# Reading a Binder Against Cas2, One Mutation at a Time

The target is Cas2 from Betaproteobacteria, a CRISPR-associated endoribonuclease. Cas2 proteins are best known for helping bacteria store fragments of invading DNA as a genetic memory.

Target sequence: MSSLVVLAYDIADDRRRRRAARLCEQRMMRVQESVFEAWLTPAELQRLLDNLHAEIDPHADQIRAYTLNLRDFGRRQVLGAMPAAAPVEDYYLC

The binder is an 84-residue minibinder, and this is the baseline we begin with.

Starting design: MREEFKFLEKELESLGDEQAREFLESLKNSPEFAKFYERNDDNALDFFFFLVEFLQEYVRRNGMSPSTVRQILRAFYRMLRKFS

Predicted complex (target, then binder):
């Protein structure tokens, strides 16, 4: 089941930032300089986050992804310099 | 932060949407927002993160139509663009 996802990053290094942007642009619409929005399934989001994790420096960079569903949950994932809030798994609506 | 919030407040009020007004009232009355409002810095991105997280929790608790969620998000994006 797809959810509306807002993903934003804070990456200072130009090379890492450009690589992250390219990955996001494959599946998401850029809505601001460092903010992307898309309807993604949990598998699509996880795959994107795995790819982004490989590109960032966890001691300097941060990525946040918010899942906005109308029925049952919010999902927050933080990659990088700040401790993540406990992740909440998406529910599938059937 | 005052300028960012004043902008956002006007944007949300201009929507003419009851759920957006209810969201704005919930935001204004929250202790979490009071903390951010007291900060005197120019970090619009941190405020944007706070707003999205607040909206996420609000939708979880109260529900909200998809079109209203998108309108509120668009107001957040415009605020971020103007102040970052």
């Amino acid at each position: 089941m797809s959810s509306l996802v807002v993903l934003a990053y804070d990456i200072a290094d130009d090379r890492r930032r450009r690589r992250a942007a390219r990955l996001c642009e494959q599946r998401m619409m850029r809505v601001q300089e460092s903010v992307f929005e898309a309807w993604l399934t949990p598998a699509e989001l996880q795959r994107l986050l795995d790819n982004l994790h490989a590109e960032i420096d966890p001691h300097a960079d941060q990525i946040r992804a918010y899942t906005l569903n109308l029925r049952d949950f919010g999902r927050r994932q933080v990659l990088g310099a700040m401790p993540a809030a406990a992740p909440v798994e998406d529910y599938y609506l059937c | 932060m005052r300028e960012e919030f004043k902008f956002l407040e006007k944007e949300l009020e201009s929507l003419g949407d009851e759920q957006a007004r209810e969201f704005l009232e919930s935001l204004k009355n929250s202790p979490e927002f009071a903390k951010f409002y007291e900060r005197n810095d120019d970090n619009a991105l941190d405020f944007f993160f706070f707003l999205v997280e607040f909206l996420q929790e609000y939708v979880r608790r109260n529900g909200m139509s998809p079109s209203t969620v998108r309108q509120i998000l668009r107001a957040f994006y415009r605020m971020l663009r103007k102040f970052s």

How does it sit? Two of its helices do the work. On helix 4, the binder's L45, F48, F49, V52, E53, L55, Q56, V59 and R60 line up against the target; on helix 5, P66, L73, Y77, L80 and R81 join them. Beneath them lie mostly target strands, with greasy residues such as V6, V35 and L68 beside charged ones such as D10, E37 and R64. A loop carrying L70 and F73 borders the site.

Every structure and every binding outcome discussed here is computed, not measured. Each candidate is compared with the baseline, which changes only when a candidate is predicted to beat it.

## F49M

The binder's F49, on helix 4, rests against the target's A8 and R64. Give a verdict on F49M: tighter, looser, or same binding?

Prediction: Looser, by a wide margin, so the baseline stays. The model finds no settled placement for M49. Methionine is nonpolar too, but it lacks phenylalanine's aromatic ring, which probably matters here.

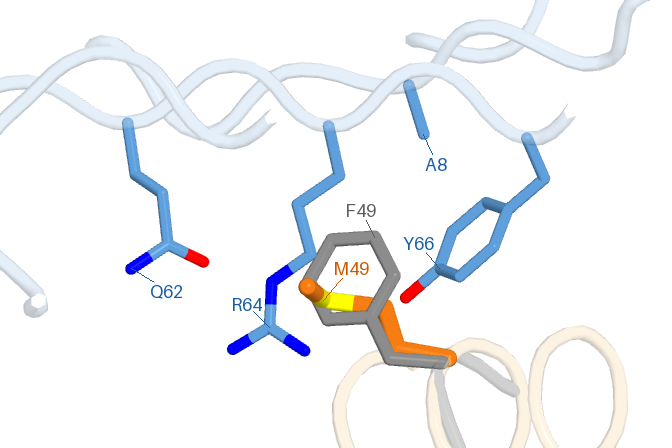
F49M, with the old side chain in gray, the new one in orange and target residues A8, Q62, R64 and Y66 in blue, laid onto the earlier design's pose. Only one of the repeated predictions is pictured each time, with dashes for its possible hydrogen bonds; the discussion ignores those that don't recur across predictions.

## M64V

M64 sits in the loop before helix 5, lightly brushing the target's L70. Does the M64V variant enhance binding of the binder to the target?

Prediction: Yes, it enhances binding, and V64 enters the baseline. The valine lightly meets both L70 and F73, while its neighbors S65 and P66 now also rest on F73. A smaller nonpolar side chain may let this loop settle closer to the target.

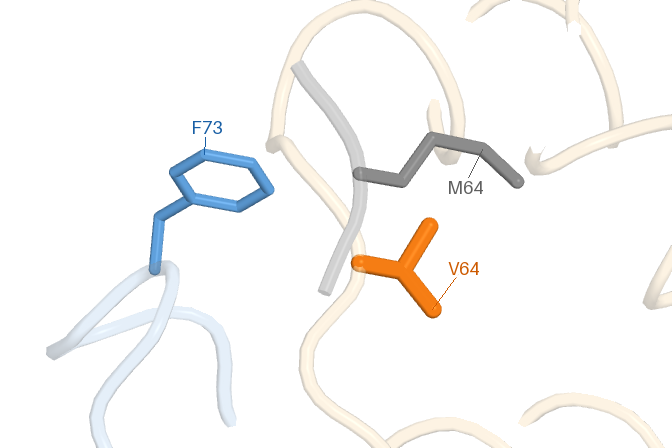
M64V beside the target's F73.

## V52M and R81K

On helix 4, V52 leans on the target's Y66. On helix 5, R81 grazes Q32. Is the V52M, R81K variant worth synthesizing if my goal is tighter binding?

Prediction: Yes, likely worth it, with a large gain; both mutations join the baseline. M52 reaches V6 as well as Y66, while K81 still only grazes Q32. Elsewhere, F49 lets go of A8 and Y77 loses its packing against E37. Methionine's longer nonpolar side chain plausibly helps, but the pair was tested together, so the credit stays shared.

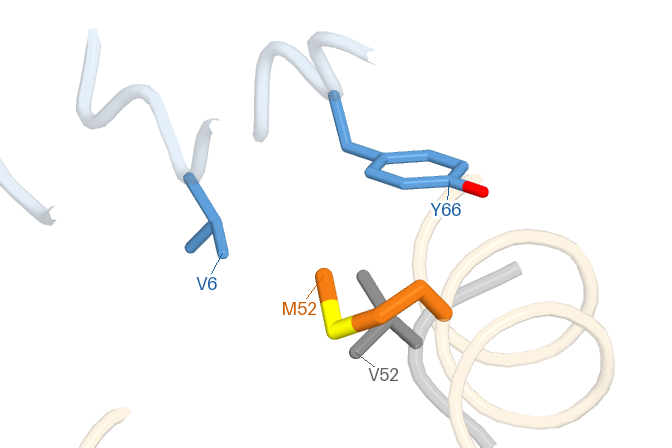
V52M beside the target's V6 and Y66.

## F48N and E53R

F48 covers the target's V35. E53 now forms a salt bridge with R64 and lies against Y66. Give a verdict on F48N plus E53R: tighter, looser, or same binding?

Prediction: Looser, and far so; the baseline holds. Neither new residue gets a reliable placement. Asparagine is a polar replacement beside a valine, and arginine brings positive charge towards a positive R64. Either could hurt, and the pair cannot say which does.

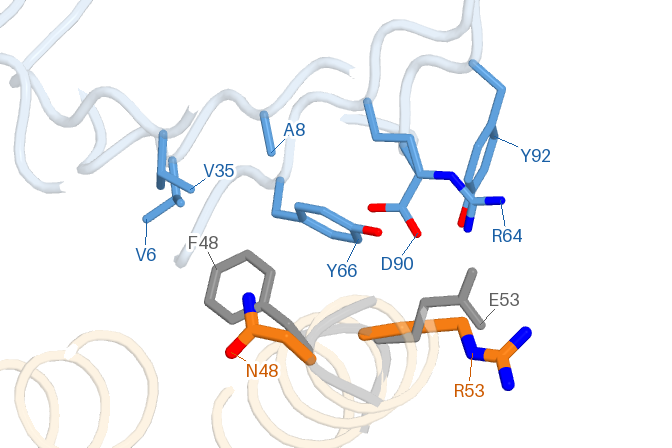
F48N and E53R near target residues V6, A8, V35, R64, Y66, D90 and Y92, laid onto the earlier design's pose.

## L55K and Y77L

L55 presses on the target's L68. Y77 touches V31 and Q32, hydrogen-bonds to E37, and makes a further hydrogen bond to Q32 through its own backbone. Does the L55K, Y77L variant enhance binding of the binder to the target?

Prediction: No, it reduces binding severely, and the baseline is kept. The modelled complex loses its definition. Lysine puts a charge near a leucine, and leucine lacks the tyrosine hydroxyl, so both changes look costly, though their shares are unknown.

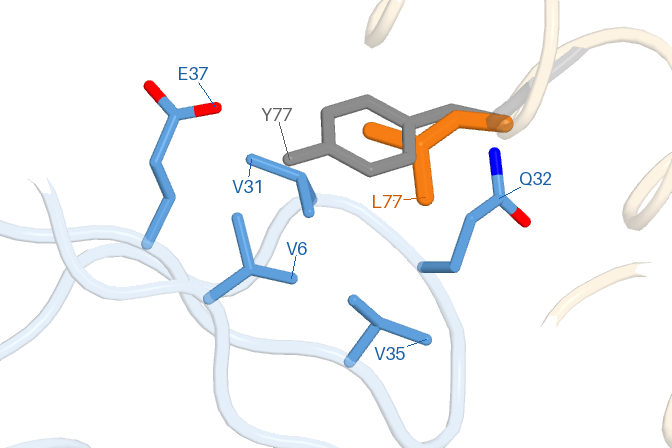
Y77L near target residues V6, V31, Q32, V35 and E37, laid onto the earlier design's pose.

## E53D and R60D

E53 pairs with the target's R64 and lies along Y66; R60, further down helix 4, has no lasting contact. Is the E53D, R60D variant worth synthesizing if my goal is tighter binding?

Prediction: No, it probably binds much worse, and the baseline stands. Neither aspartate can be placed with confidence. Aspartate keeps glutamate's charge but is shorter, so position 53 may lose reach; the R60D change clouds that reading.

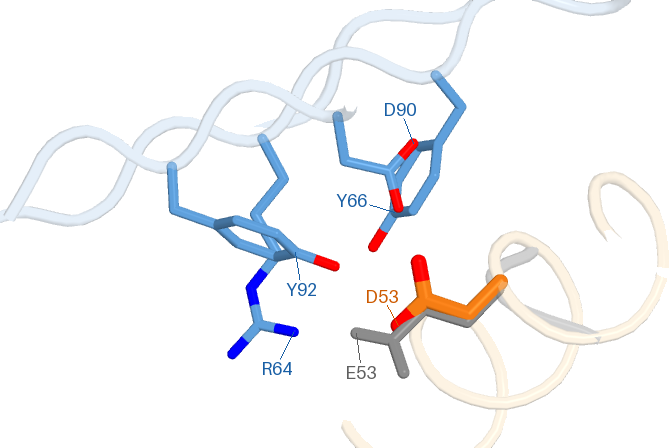
E53D near target residues R64, Y66, D90 and Y92, laid onto the earlier design's pose.

## M52F and E53D

M52 touches the target's V6 and Y66, and its neighbor E53 holds R64 and Y66. Give a verdict on M52F plus E53D: tighter, looser, or same binding?

Prediction: Looser, again by a large step, with no change of baseline. The interface is not confidently modelled. A rigid ring in place of flexible methionine may fit poorly, but E53D is present too, so neither mutation can be blamed alone.

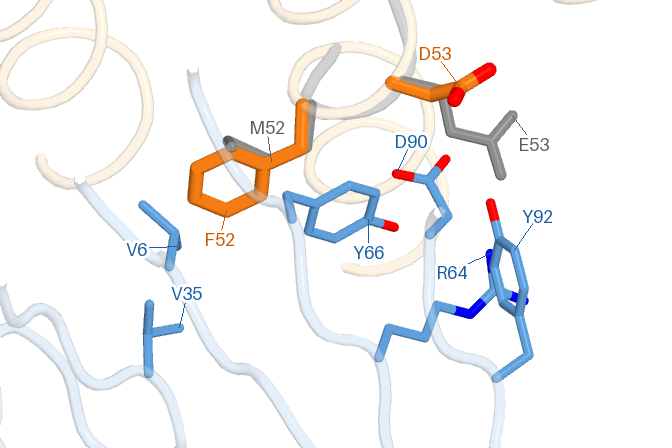
M52F and E53D near target residues V6, V35, R64, Y66, D90 and Y92, laid onto the earlier design's pose.

## F49H and R61F

F49 rests on the target's R64, and R61 just reaches R76. Does the F49H, R61F variant enhance binding of the binder to the target?

Prediction: No, it reduces binding by a wide margin, and the baseline remains. No dependable pose emerges. Histidine keeps an aromatic ring but adds polarity, which may not suit this spot; R61F could contribute as well.

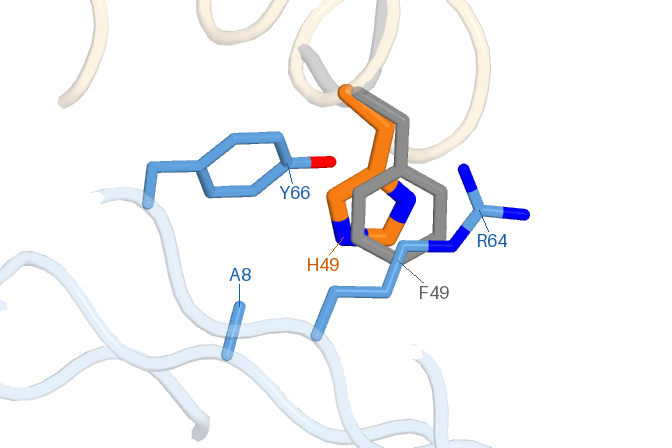
F49H near target residues A8, R64 and Y66, laid onto the earlier design's pose.

## E53I and K81A

E53 bridges to the target's R64 and lies on Y66, while K81 skims Q32. Is the E53I, K81A variant worth synthesizing if my goal is tighter binding?

Prediction: No, it probably binds worse, and the baseline is unchanged. This time the pose is readable: I53 has only faint contact with Y66 and V88, A81 still skims Q32, and Y77 loses its packing on Q32. Isoleucine has no charge to offer R64, a likely part of the loss.

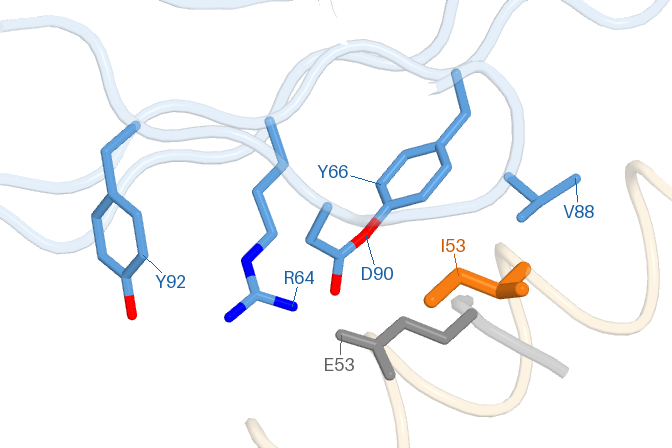
E53I near target residues R64, Y66, V88, D90 and Y92.

## F49L and V64I

F49 lies against the target's R64; V64, in the loop, currently has no steady partner. Give a verdict on F49L plus V64I: tighter, looser, or same binding?

Prediction: Looser, with a heavy loss, so the baseline carries on. The model cannot settle either new side chain. Leucine is greasy but has no aromatic ring, the same shortfall as methionine, though V64I leaves some doubt.

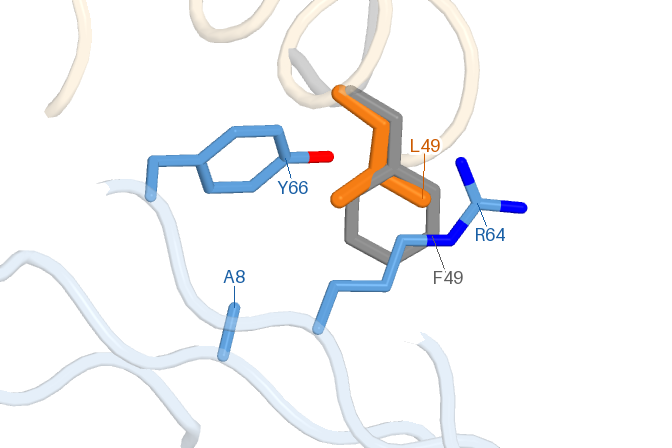
F49L near target residues A8, R64 and Y66, laid onto the earlier design's pose.

## F49Y and K81N

F49 still leans on the target's R64, and K81 lightly meets Q32. Does the F49Y, K81N variant enhance binding of the binder to the target?

Prediction: No, it reduces binding greatly, and the baseline survives. The predicted pose is unreliable. Tyrosine keeps the ring and adds only a hydroxyl, so that polar group may be unwelcome here, unless K81N does the harm.

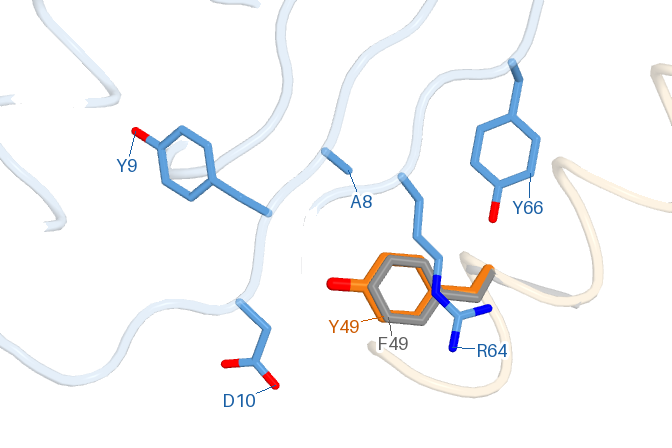
F49Y near target residues A8, Y9, D10, R64 and Y66, laid onto the earlier design's pose.

## F47M and E53D

F47 has no steady contact with the target, whereas E53 engages R64 and Y66. Is the F47M, E53D variant worth synthesizing if my goal is tighter binding?

Prediction: No, it probably binds far worse, and the baseline keeps its place. Neither replacement is confidently placed. The shorter acid at 53 is again a suspect, but F47M might instead disturb the binder itself; the contacts cannot decide.

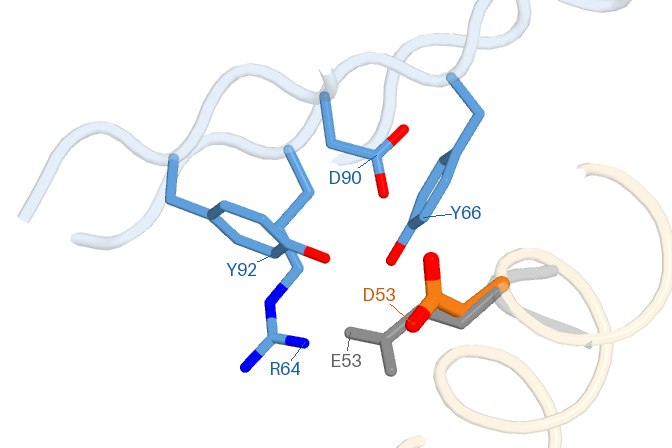
E53D near target residues R64, Y66, D90 and Y92, laid onto the earlier design's pose.

## R60E and P66L

R60 has no steady partner, while P66, on helix 5, sits against the target's L70. Give a verdict on R60E plus P66L: tighter, looser, or same binding?

Prediction: Tighter, and both mutations enter the baseline. L66 covers W39 as well as L70, E60 lightly touches N69, and V59 gains contact with L70. Leucine's nonpolar side chain suits those two greasy neighbors, though R60E may share the credit.

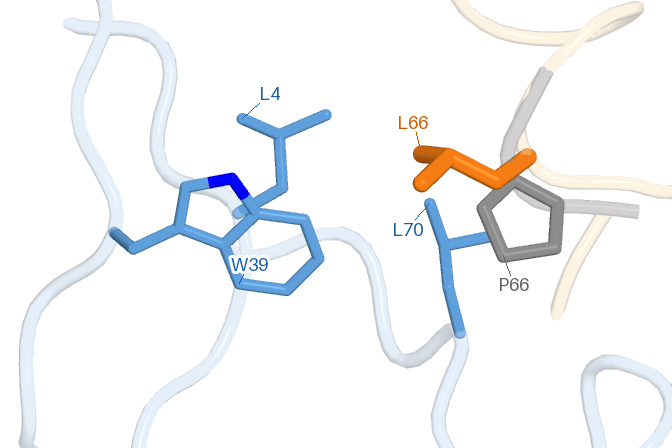
P66L near target residues L4, W39 and L70.

## L45M

L45, near the start of helix 4, rests on the target's D10. Does the L45M variant enhance binding of the binder to the target?

Prediction: No, binding is essentially unaltered, so the baseline keeps L45. M45 trades D10 for faint touches on A8, Y9 and S34. One flexible nonpolar side chain replaces another, which probably explains the small effect.

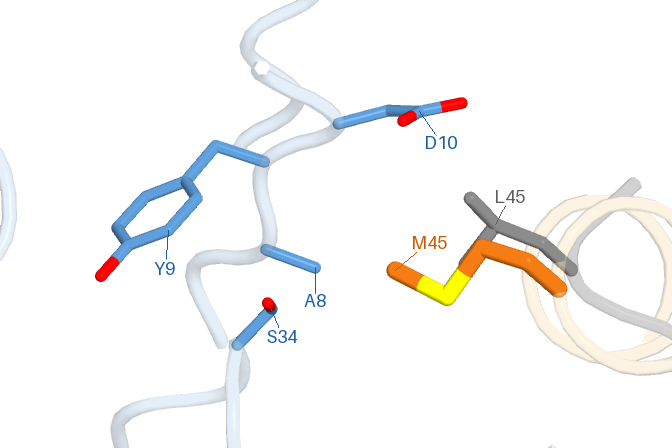
L45M near target residues A8, Y9, D10 and S34.

## N43K and G63P

N43 has no steady contact, and G63, in the loop before helix 5, just meets the target's F73. Is the N43K, G63P variant worth synthesizing if my goal is tighter binding?

Prediction: No, it probably binds worse, and the baseline stays. K43 gains a light touch on the oppositely charged D10, while P63 loses F73. Proline is far more rigid than glycine, so the loop may suffer, but the pair is not separated.

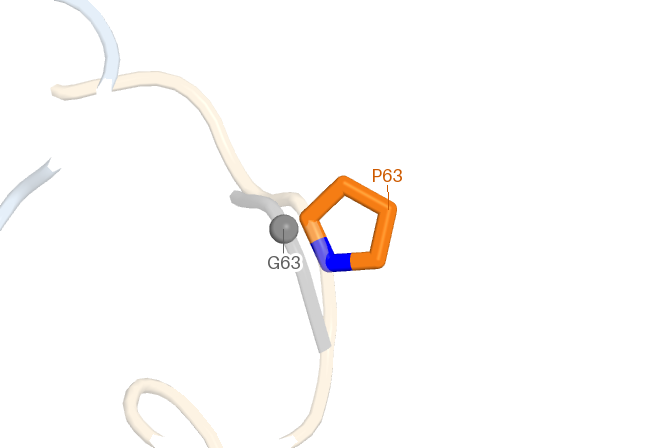
G63P, with the old binder laid onto the new pose and no target residue close enough to be drawn.

## E13L and G63P

E13, on helix 1, is away from any steady target contact; G63 again touches F73 lightly. Give a verdict on E13L plus G63P: tighter, looser, or same binding?

Prediction: Looser, by a large amount, leaving the baseline as it was. The pose is no longer trustworthy. Proline's rigidity is again a plausible problem, but contacts alone do not explain the size of the loss or clear E13L.

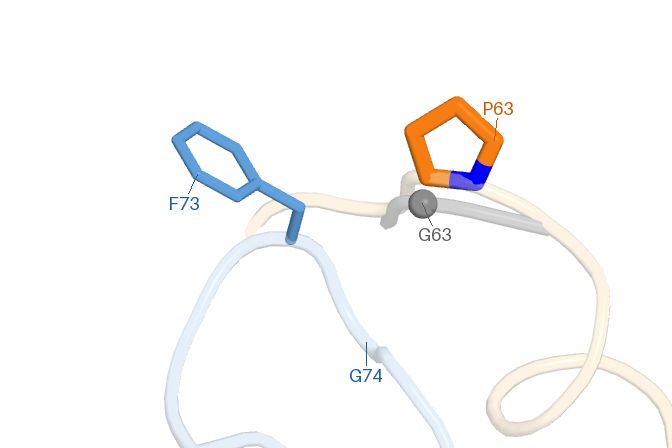
G63P near target residues F73 and G74, laid onto the earlier design's pose.

## E60R and L73N

E60 lightly touches the target's N69, and L73, on helix 5, nestles against V6 and L68. Does the E60R, L73N variant enhance binding of the binder to the target?

Prediction: No, it reduces binding drastically, and the baseline persists. Neither residue finds a convincing position. Asparagine sets a polar group against two greasy residues, the likelier cost, though E60R is not ruled out.

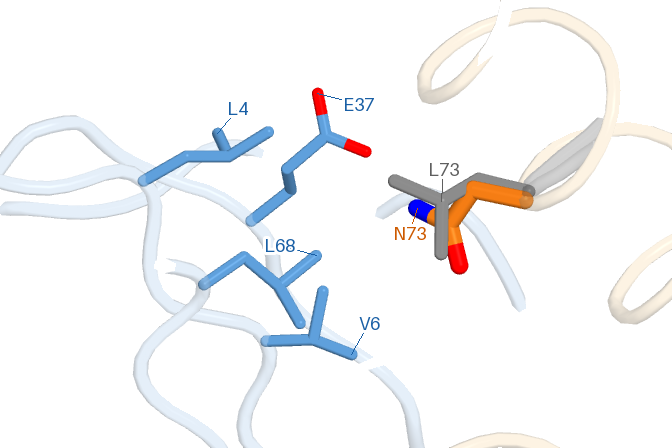
L73N near target residues L4, V6, E37 and L68, laid onto the earlier design's pose.

## E60D and Q71K

E60 grazes the target's N69; Q71, on helix 5, has no steady contact. Is the E60D, Q71K variant worth synthesizing if my goal is tighter binding?

Prediction: Probably not; binding looks unchanged, and the baseline is retained. D60 still grazes N69 and K71 remains without a partner. With the acid conserved and so little contact at stake, a flat result is unsurprising.

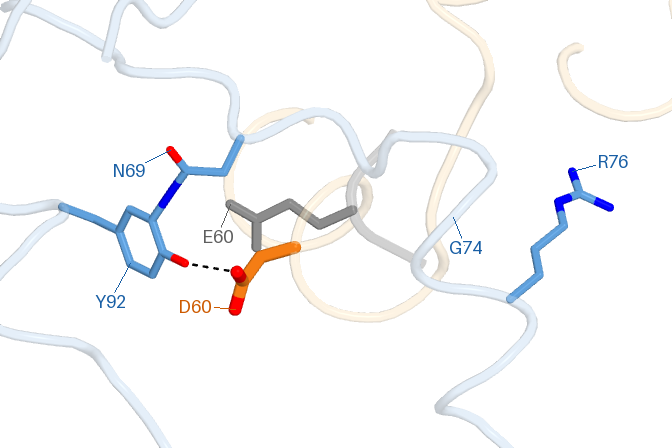
E60D near target residues N69, G74, R76 and Y92.

## The best design

The overall best is the baseline that carries M64V, V52M, R81K, R60E and P66L. It is predicted to bind far better than the starting design, in a confidently modelled pose.

Final design: MREEFKFLEKELESLGDEQAREFLESLKNSPEFAKFYERNDDNALDFFFFLMEFLQEYVERNGVSLSTVRQILRAFYRMLKKFS

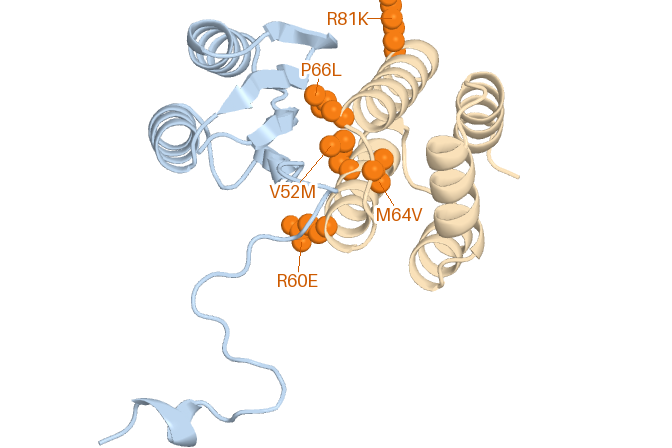
The whole final complex, with the target in pale blue, the binder in pale orange and the side chains that differ from the start as orange spheres.

## What this target wants from a binder

The predictions favor a greasy strip along helices 4 and 5. F49 is its most demanding position: methionine alone is costly there, and leucine, histidine and tyrosine all appear in losing pairs. An aromatic, wholly nonpolar side chain fits that pattern best. Position 52 seems to prefer methionine, which spans V6 and Y66. F48, L55 and L73 meet V35, L68 and V6, so nonpolar side chains look sensible, although their polar replacements were never tested alone. L45 is more forgiving, since methionine does about as well.

At the edge, valine at 64 is favored over methionine, and leucine at 66 suits W39 and L70, with its credit shared.

Polar groups belong in particular places. Keep Y77, which can bond to E37, and glutamate at 53, near R64 and Y66; aspartate, arginine and isoleucine there all came in losing pairs. At 60, glutamate and aspartate look interchangeable in the final setting. Lysine at 81 is a reasonable choice, but its separate value is unproven.

What to avoid? The predictions warn against polar or charged residues facing the greasy strands, and against proline at 63, with the caution that its partners changed too.